The starting design is a 69-residue minibinder with three helices, set against a DUF3006 domain-containing protein from Oscillospiraceae. Nothing here has been assayed: every structure and every effect on binding is a model's prediction.

Target: MTVEEYWSVDRLEGETAVCQDDGGALHLLPLDQLDFVVQESDVLRRTESGWALDPEEKKRRQQRAEALLRRLEGRR

Starting design: SEEEMEEMYELLREVARALNAGGGPLTEEEIEEEIEEVMQILMKNPYEFSYMKNYLRRRLRRRRRRRRQ

Predicted complex (target, then binder):
Amino acid sequence: MTVEEYWSVDRLEGETAVCQDDGGALHLLPLDQLDFVVQESDVLRRTESGWALDPEEKKRRQQRAEALLRRLEGRR
Amino acid sequence: SEEEMEEMYELLREVARALNAGGGPLTEEEIEEEIEEVMQILMKNPYEFSYMKNYLRRRLRRRRRRRRQ
Repeated sequence: MTVEEYWSVDRLEGETAVCQDDGGALHLLPLDQLDFVVQESDVLRRTESGWALDPEEKKRRQQRAEALLRRLEGRR
Repeated sequence: SEEEMEEMYELLREVARALNAGGGPLTEEEIEEEIEEVMQILMKNPYEFSYMKNYLRRRLRRRRRRRRQ
């Protein structure tokens, strides 16, 4: 594995986060396995001990997505 | 895949409609042109394509939840 592995939190269902990997596959992540709180759109990075929040990667992805959407409003 | 590309076009159109619902500077034709340009950008990077698809799905789902409240 030479590429960082990220899961994006798609939604929360009870005590489980439904996540998607960058290929679009869905994964279930029990929330009680995490030392932290997650929300929809959070980006998780794989670590040796499990998963960690990556707020900088979340910000980069959101900013890029928002920039593309501004084109659809006529703001470049 | 062709199915993923069609889904992405549908997502972009739906979000574009929502973003321009109050009116905006672009005509319908100009919006379609911008959608094609965004699609070309996303097709250059499969990881960005996948992320954007999920981002748009979440954005549209959040709007539907608000309407039901």

All three binder helices gather around a target helix carrying A65, L68, L69 and L72. Beside that greasy patch, binder E34 and E37 form salt bridges with target R71, and binder E48 with target R64. The third helix also reaches the target's strands and loops near D10, Q20 and D22. Each step starts from the working design, meaning the best so far.

Step 1 changes N to Q at position 20, Q to R at 40, S to A at 50 and Y to F at 51. Binder N20 hydrogen-bonds to the target's L72 backbone, Q40 has no stable partner, S50 grazes the target's D22 loop, and Y51 rests on target R61. The predicted outcome is a wash. F51 keeps R61 and adds target Q62, so the hydroxyl seems dispensable.

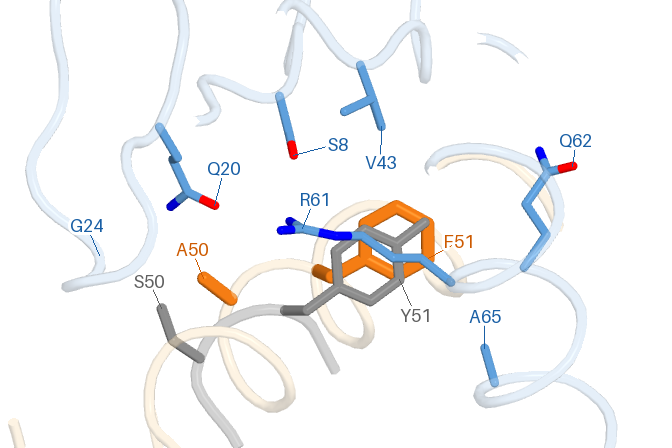
Y to F at 51 and S to A at 50 near target Q20, R61 and Q62, with old side chains gray, new ones orange and target residues blue. Here and below, any dashes link polar atoms that lie close in one sampled model; the description keeps to bonds found in a majority of the models.

Step 2 repeats S to A at position 50 and Y to F at 51, adding Y to F at 55, where tyrosine covers target A65 and L69. As modeled, this leaves binding about the same. F55 keeps both contacts and adds target E66, suggesting either ring serves in this pose.

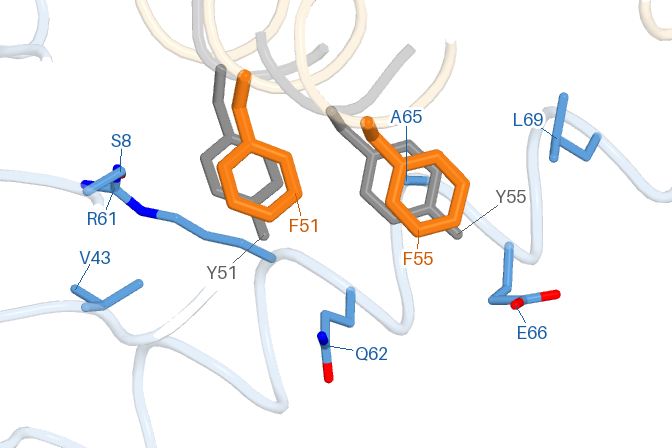
Y to F at 51 and 55, with target R61, A65 and L69.

Step 3 changes L to A at position 12, L to V at 19 and I to L at 41. The originals respectively graze target L72 and lean on target E73 and L68. Once these changes are in, predicted affinity is far lower. No reliable pose emerges; trimming or reshaping hydrophobic side chains may unsettle the bundle.

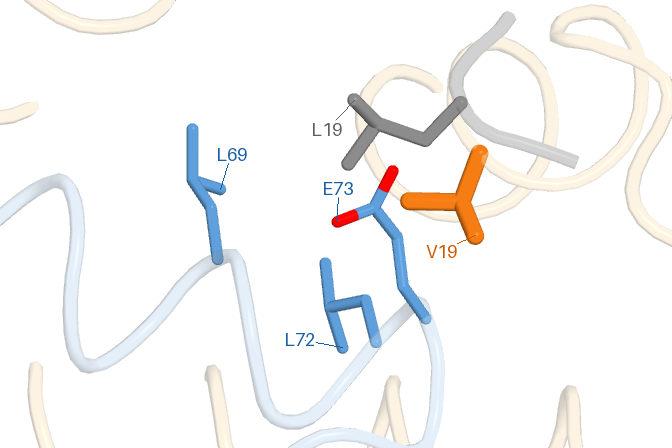
L to V at 19, overlaid on the earlier pose beside target L69, L72 and E73.

Step 4 changes L to M at position 12, L to Q at 19, S to T at 50 and Y to N at 51, residues lying by target L72, E73, D22 and R61 respectively. If you make these, modeled binding stays put. T50 and N51 gain hydrogen bonds to the target backbone, but binder L42 leaves target L68, perhaps offsetting them.

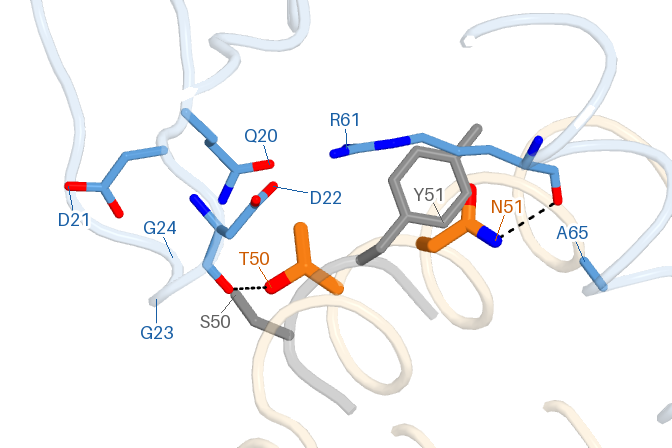
S to T at 50 and Y to N at 51, with target D22 and R61.

Step 5 changes S to K at position 50, Y to Q at 55 and R to K at 61. S50 only brushes the target's D22 loop, Y55 covers target A65 and L69, and binder R61 hydrogen-bonds to the target's D10 backbone. The predicted outcome is a large gain, and this becomes the working design.

The pose shifts. K50 takes over the D10 backbone bond and adds a salt bridge to that aspartate, while K61 sits free. Q55 hydrogen-bonds to target E66, binder P46 settles on target D22 and G24, and binder Y47 reaches target S8. A long, positive side chain anchored on an acid is a plausible driver, though the changes aren't separated.

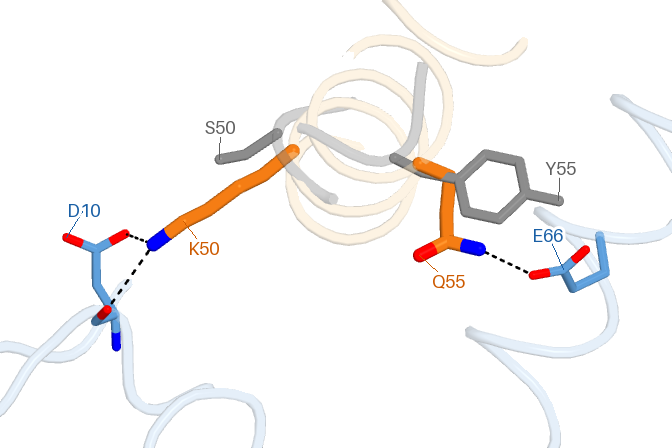
S to K at 50 and Y to Q at 55 by target D10 and E66, with the old binder overlaid on the new pose.

Step 6 changes V to I at position 38, N to D at 45 and E to M at 48. V38 touches target L68, N45 is unengaged, and E48 pairs with target R64. In the model, binding appears unaffected. I38 adds target L72, and D45 picks up the R64 salt bridge, possibly covering for the missing glutamate.

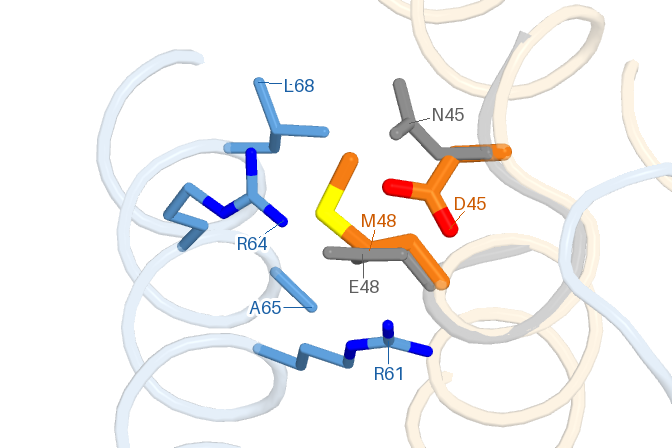
E to M at 48 and N to D at 45, with target R64 and A65.

Step 7 changes L to W at position 19, E to S at 37 and P to V at 46. The old residues meet target E73, R71 and the D22 loop respectively. With these in, expected affinity is lower. All three replacements make hydrogen bonds, but S37's replaces a salt bridge, and binder Y47 loses its packing against target Q62. The new bonds apparently don't repay those losses.

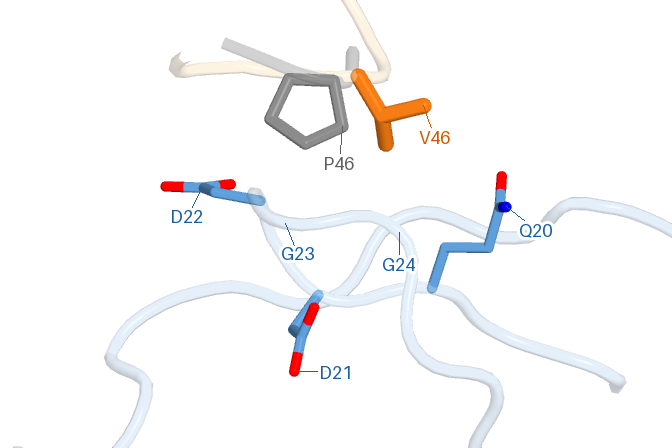
P to V at 46, with target Q20, D22 and G24.

Step 8 changes E to R at position 10, N to Q at 20, V to I at 38 and Y to F at 51. The first two have no steady partners, V38 touches target L68, and Y51 lies across target Q62, A65 and E66, hydrogen-bonding to the last. Make these and predicted binding goes up, so all four carry forward.

I38 and binder L19 now reach target L72, and F51 keeps its packing, although positions 51 and 55 stop hydrogen-bonding to E66. Better coverage of L72 may help, but isoleucine made that contact in step 6 without a net gain.

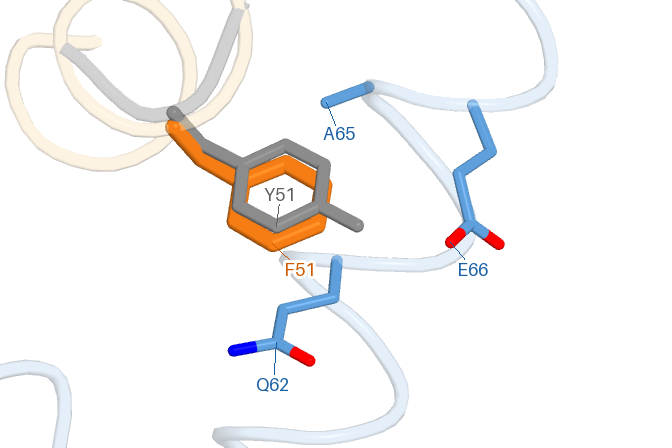
Y to F at 51, with target Q62, A65 and E66.

Step 9 changes E to H at position 34, E to D at 37 and F to L at 51. Both glutamates pair with target R71, and F51 spans target Q62, A65 and E66. Against the working design, the computed outcome is a loss. Both salt bridges vanish, L51 misses E66, and binder Y47 lets go of Q62. Lost charge pairing and the missing ring could each contribute.

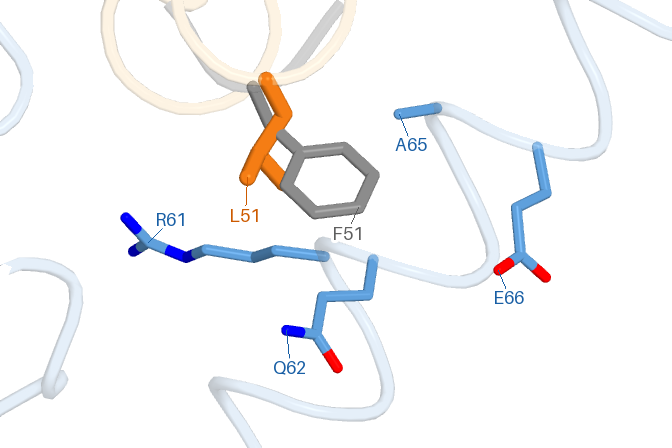
F to L at 51, with target Q62, A65 and E66.

Step 10 changes Y to A at position 47, E to M at 48, K to Q at 53 and Q to F at 55. Y47 nestles among target S8, S41, V43, R61 and Q62, E48 pairs with target R64, K53 is free, and Q55 skims target E66. As modeled, this impairs binding severely. A47 touches only target D22, and M48 cannot form a salt bridge. Emptying the tyrosine's site probably costs more than F55 recovers on the target helix.

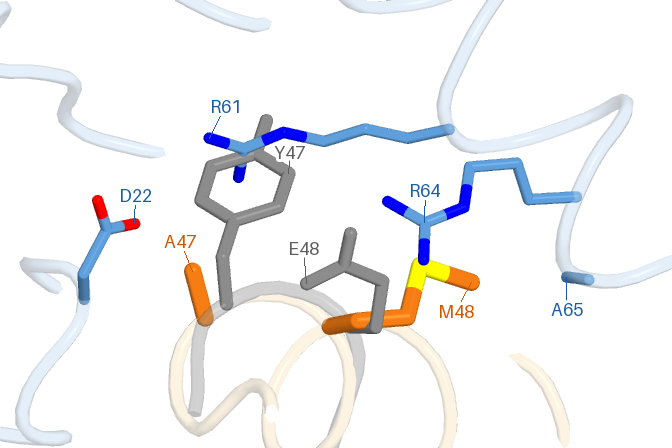
Y to A at 47 and E to M at 48 by target D22 and R64, with the old binder overlaid on the new pose.

Step 11 changes L to A at position 12, L to Y at 42, M to Y at 52 and R to M at 59. L12 grazes target L72, L42 and M52 share target L68, and R59 pairs with target E73. Once these are in, predicted affinity is much lower. There is no trustworthy pose to inspect, but the tyrosines may crowd the hydrophobic patch. Alanine at 12, shared with step 3, is also suspect.

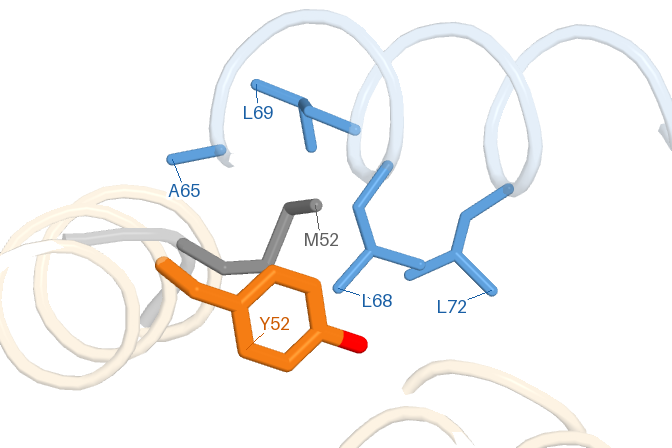
M to Y at 52, with target A65, L68 and L69.

Step 12 changes P to S at position 25, E to M at 48 and Q to F at 55. P25 rests on target G74, E48 pairs with target R64, and Q55 skims target E66. If you make these, modeled binding drops sharply. F55 takes up target A65 and L69, while binder P46 and Y47 lose contacts acquired in step 5. The ring, tolerated in the original pose, may not suit this one, and unlike step 6 there is no D45 to pair with R64.

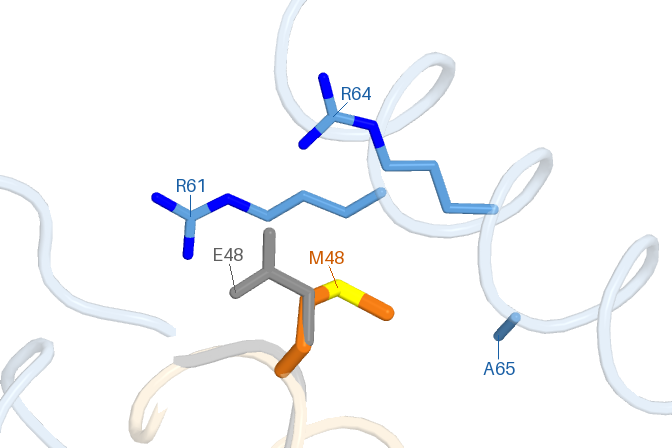
E to M at 48 by target R61, R64 and A65, with the old binder overlaid on the new pose.

Step 13 changes L to D at position 19, L to K at 42 and K to I at 50. The leucines cover target L72 and L68, and K50 holds target D10. The predicted outcome is a large loss. The model settles on no dependable pose. Putting charges against leucines while removing an acid's partner is a likely explanation.

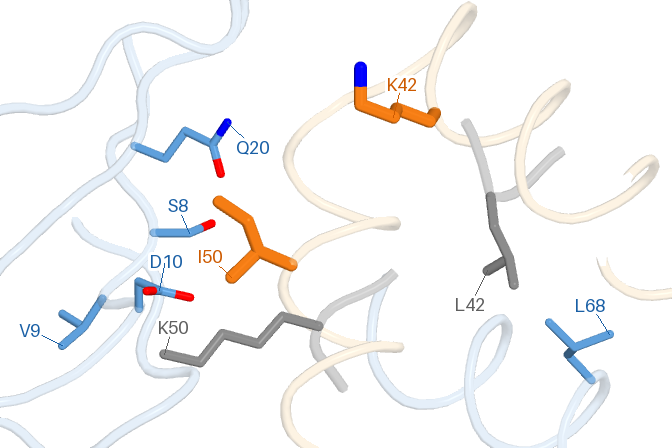
K to I at 50 and L to K at 42, with target D10 and L68.

Step 14 changes Y to R at position 47, E to D at 48, K to E at 50 and R to Q at 59. Y47 spans the target's strands and helix, while the others pair with target R64, D10 and E73 respectively. In the model, binding suffers badly. The binder shifts, with R47 pairing with target D22 but lying close to the target's positive R61. D48 keeps its bridge, while E50 loses D10. Like-charge repulsion plausibly hurts at both 47 and 50.

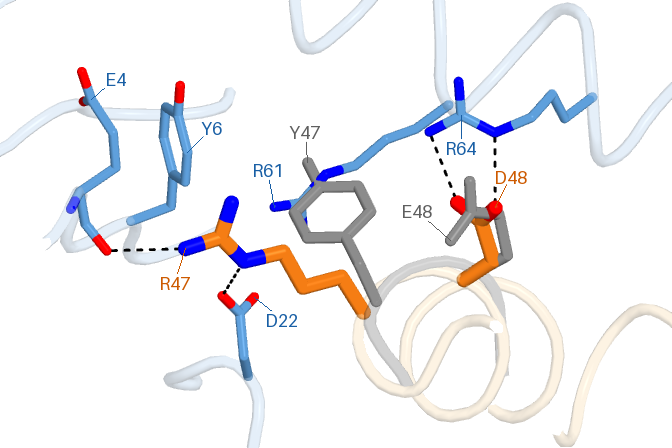
Y to R at 47 and E to D at 48 by target D22, R61 and R64, with the old binder overlaid on the new pose.

Step 15 changes V to F at position 15, E to D at 37 and R to F at 59. V15 brushes target L69, and the other two pair with target R71 and E73. With these in, expected affinity is essentially unchanged. F15 covers target L69 and L72, D37 keeps its bridge, and F59 finds no partner. Either the E73 bridge matters little or the added packing compensates.

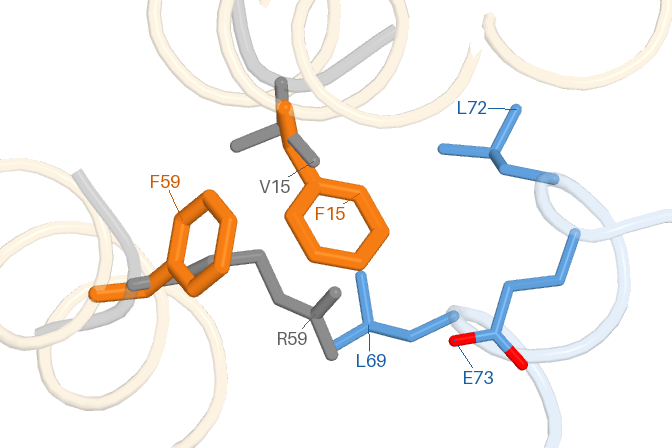
V to F at 15 and R to F at 59, with target L69, L72 and E73.

Step 16 changes L to M at position 19, E to H at 34 and E to Y at 37. L19 lies on target L72 and E73, and both glutamates hold target R71. Make these and predicted binding stays level. H34 hydrogen-bonds to R71, Y37 lies against it and target L68, and M19 adds target L69. Set beside step 9, this suggests other contacts can replace those salt bridges.

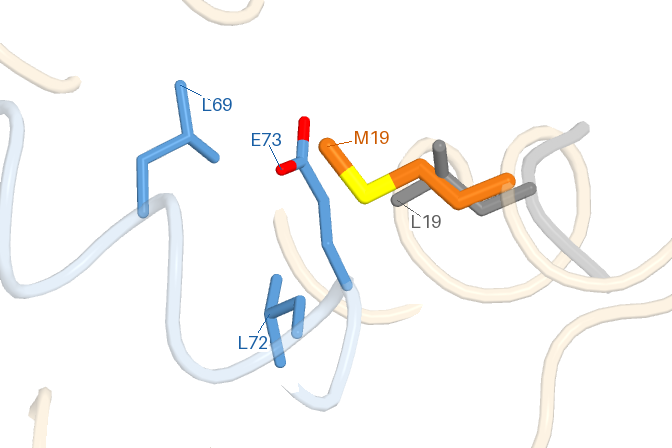
L to M at 19, with target L69, L72 and E73.

Step 17 changes L to F at position 19, L to Q at 26 and K to Y at 50. Both leucines touch target L72, and K50 grips target D10. The computed outcome is a heavy loss. F19 and Q26 miss L72, and Y50 merely grazes target Q20. Since other binder residues move onto L72, losing D10 looks the likelier cause.

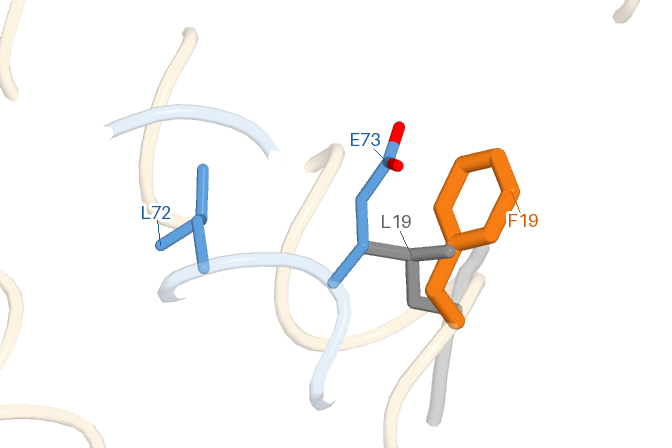
L to F at 19, with target L72 and E73.

Step 18 changes L to N at position 19, P to K at 25, P to L at 46 and M to I at 52. Their partners include target L72, G74, D22 and L68 respectively. As modeled, this weakens binding. I52 keeps methionine's contacts, but the other three lose those partners, and binder K50 loses its bond to the target's D10 backbone. The rigid P46 may help position the third helix.

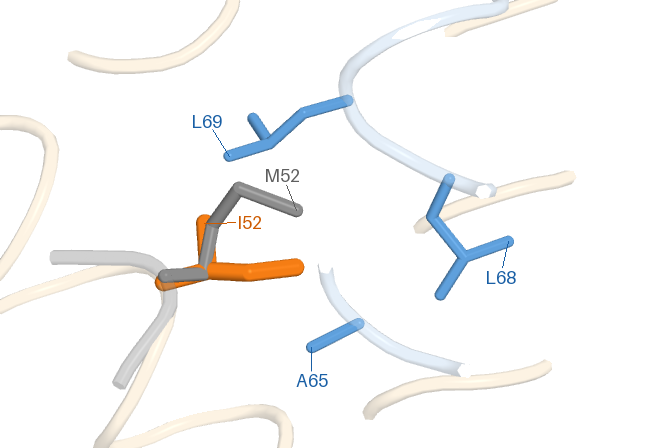
M to I at 52, with target A65, L68 and L69.

Step 19 changes E to K at position 34, I to L at 38 and R to N at 59. E34 and R59 pair with target R71 and E73, and I38 covers target L68 and L72. Once these are in, predicted affinity is about the same. L38 keeps both leucines and adds R71, while both salt bridges go, suggesting neither is essential.

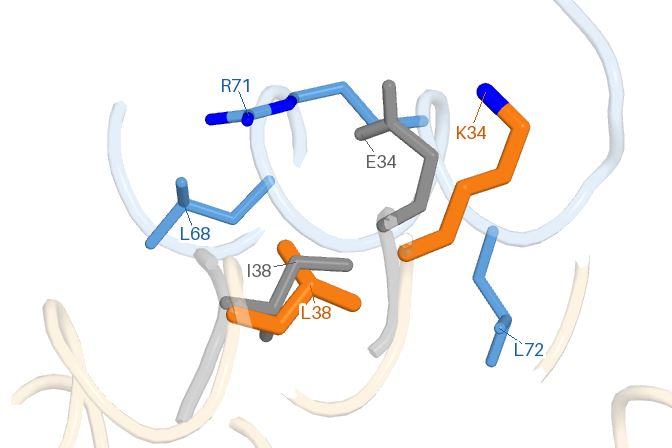
I to L at 38 and E to K at 34, with target L68, R71 and L72.

The best design overall is the one from step 8, carrying R10, Q20, I38, K50, F51, Q55 and K61. It is predicted to bind far better than the start, with a confidently modeled interface.

Final design: SEEEMEEMYRLLREVARALQAGGGPLTEEEIEEEIEEIMQILMKNPYEFKFMKNQLRRRLKRRRRRRRQ

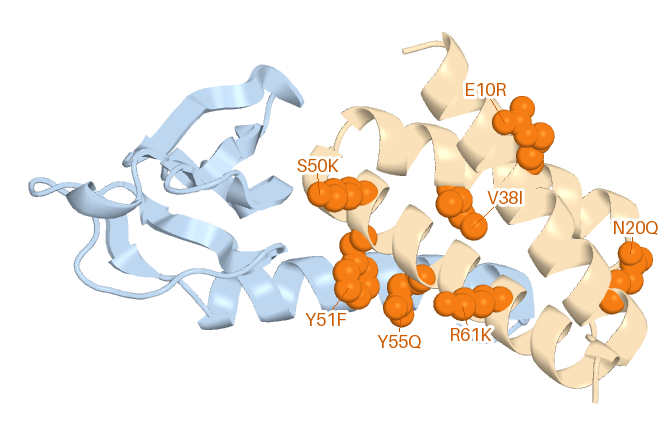
The final complex, with the target pale blue, the binder pale orange and side chains that differ from the start as orange spheres.

The predictions favor a binder that covers the target's hydrophobic helix while holding its neighboring strands. On the helix, that means moderately sized nonpolar side chains at binder positions 19, 26, 38, 42 and 52, plus I41, over target A65, L68, L69 and L72, with phenylalanine at 51 alongside. Toward the strands, they favor lysine at 50 for target D10, proline at 46 against the target's D22 loop, and tyrosine at 47, which both packs and hydrogen-bonds to target S41 and Q62. Target R64 seems best served by a nearby acid, while target R71 accepts either an acid or a mix of packing and hydrogen bonding. Binder position 59 is forgiving.

Because the changes came in groups, the warnings are inferences too. The predictions argue against charges facing the leucine patch, tyrosines at 42 and 52, alanine at 12, phenylalanine at 55 combined with losing the acid at 48, and above all giving up the binder's Y47 or K50.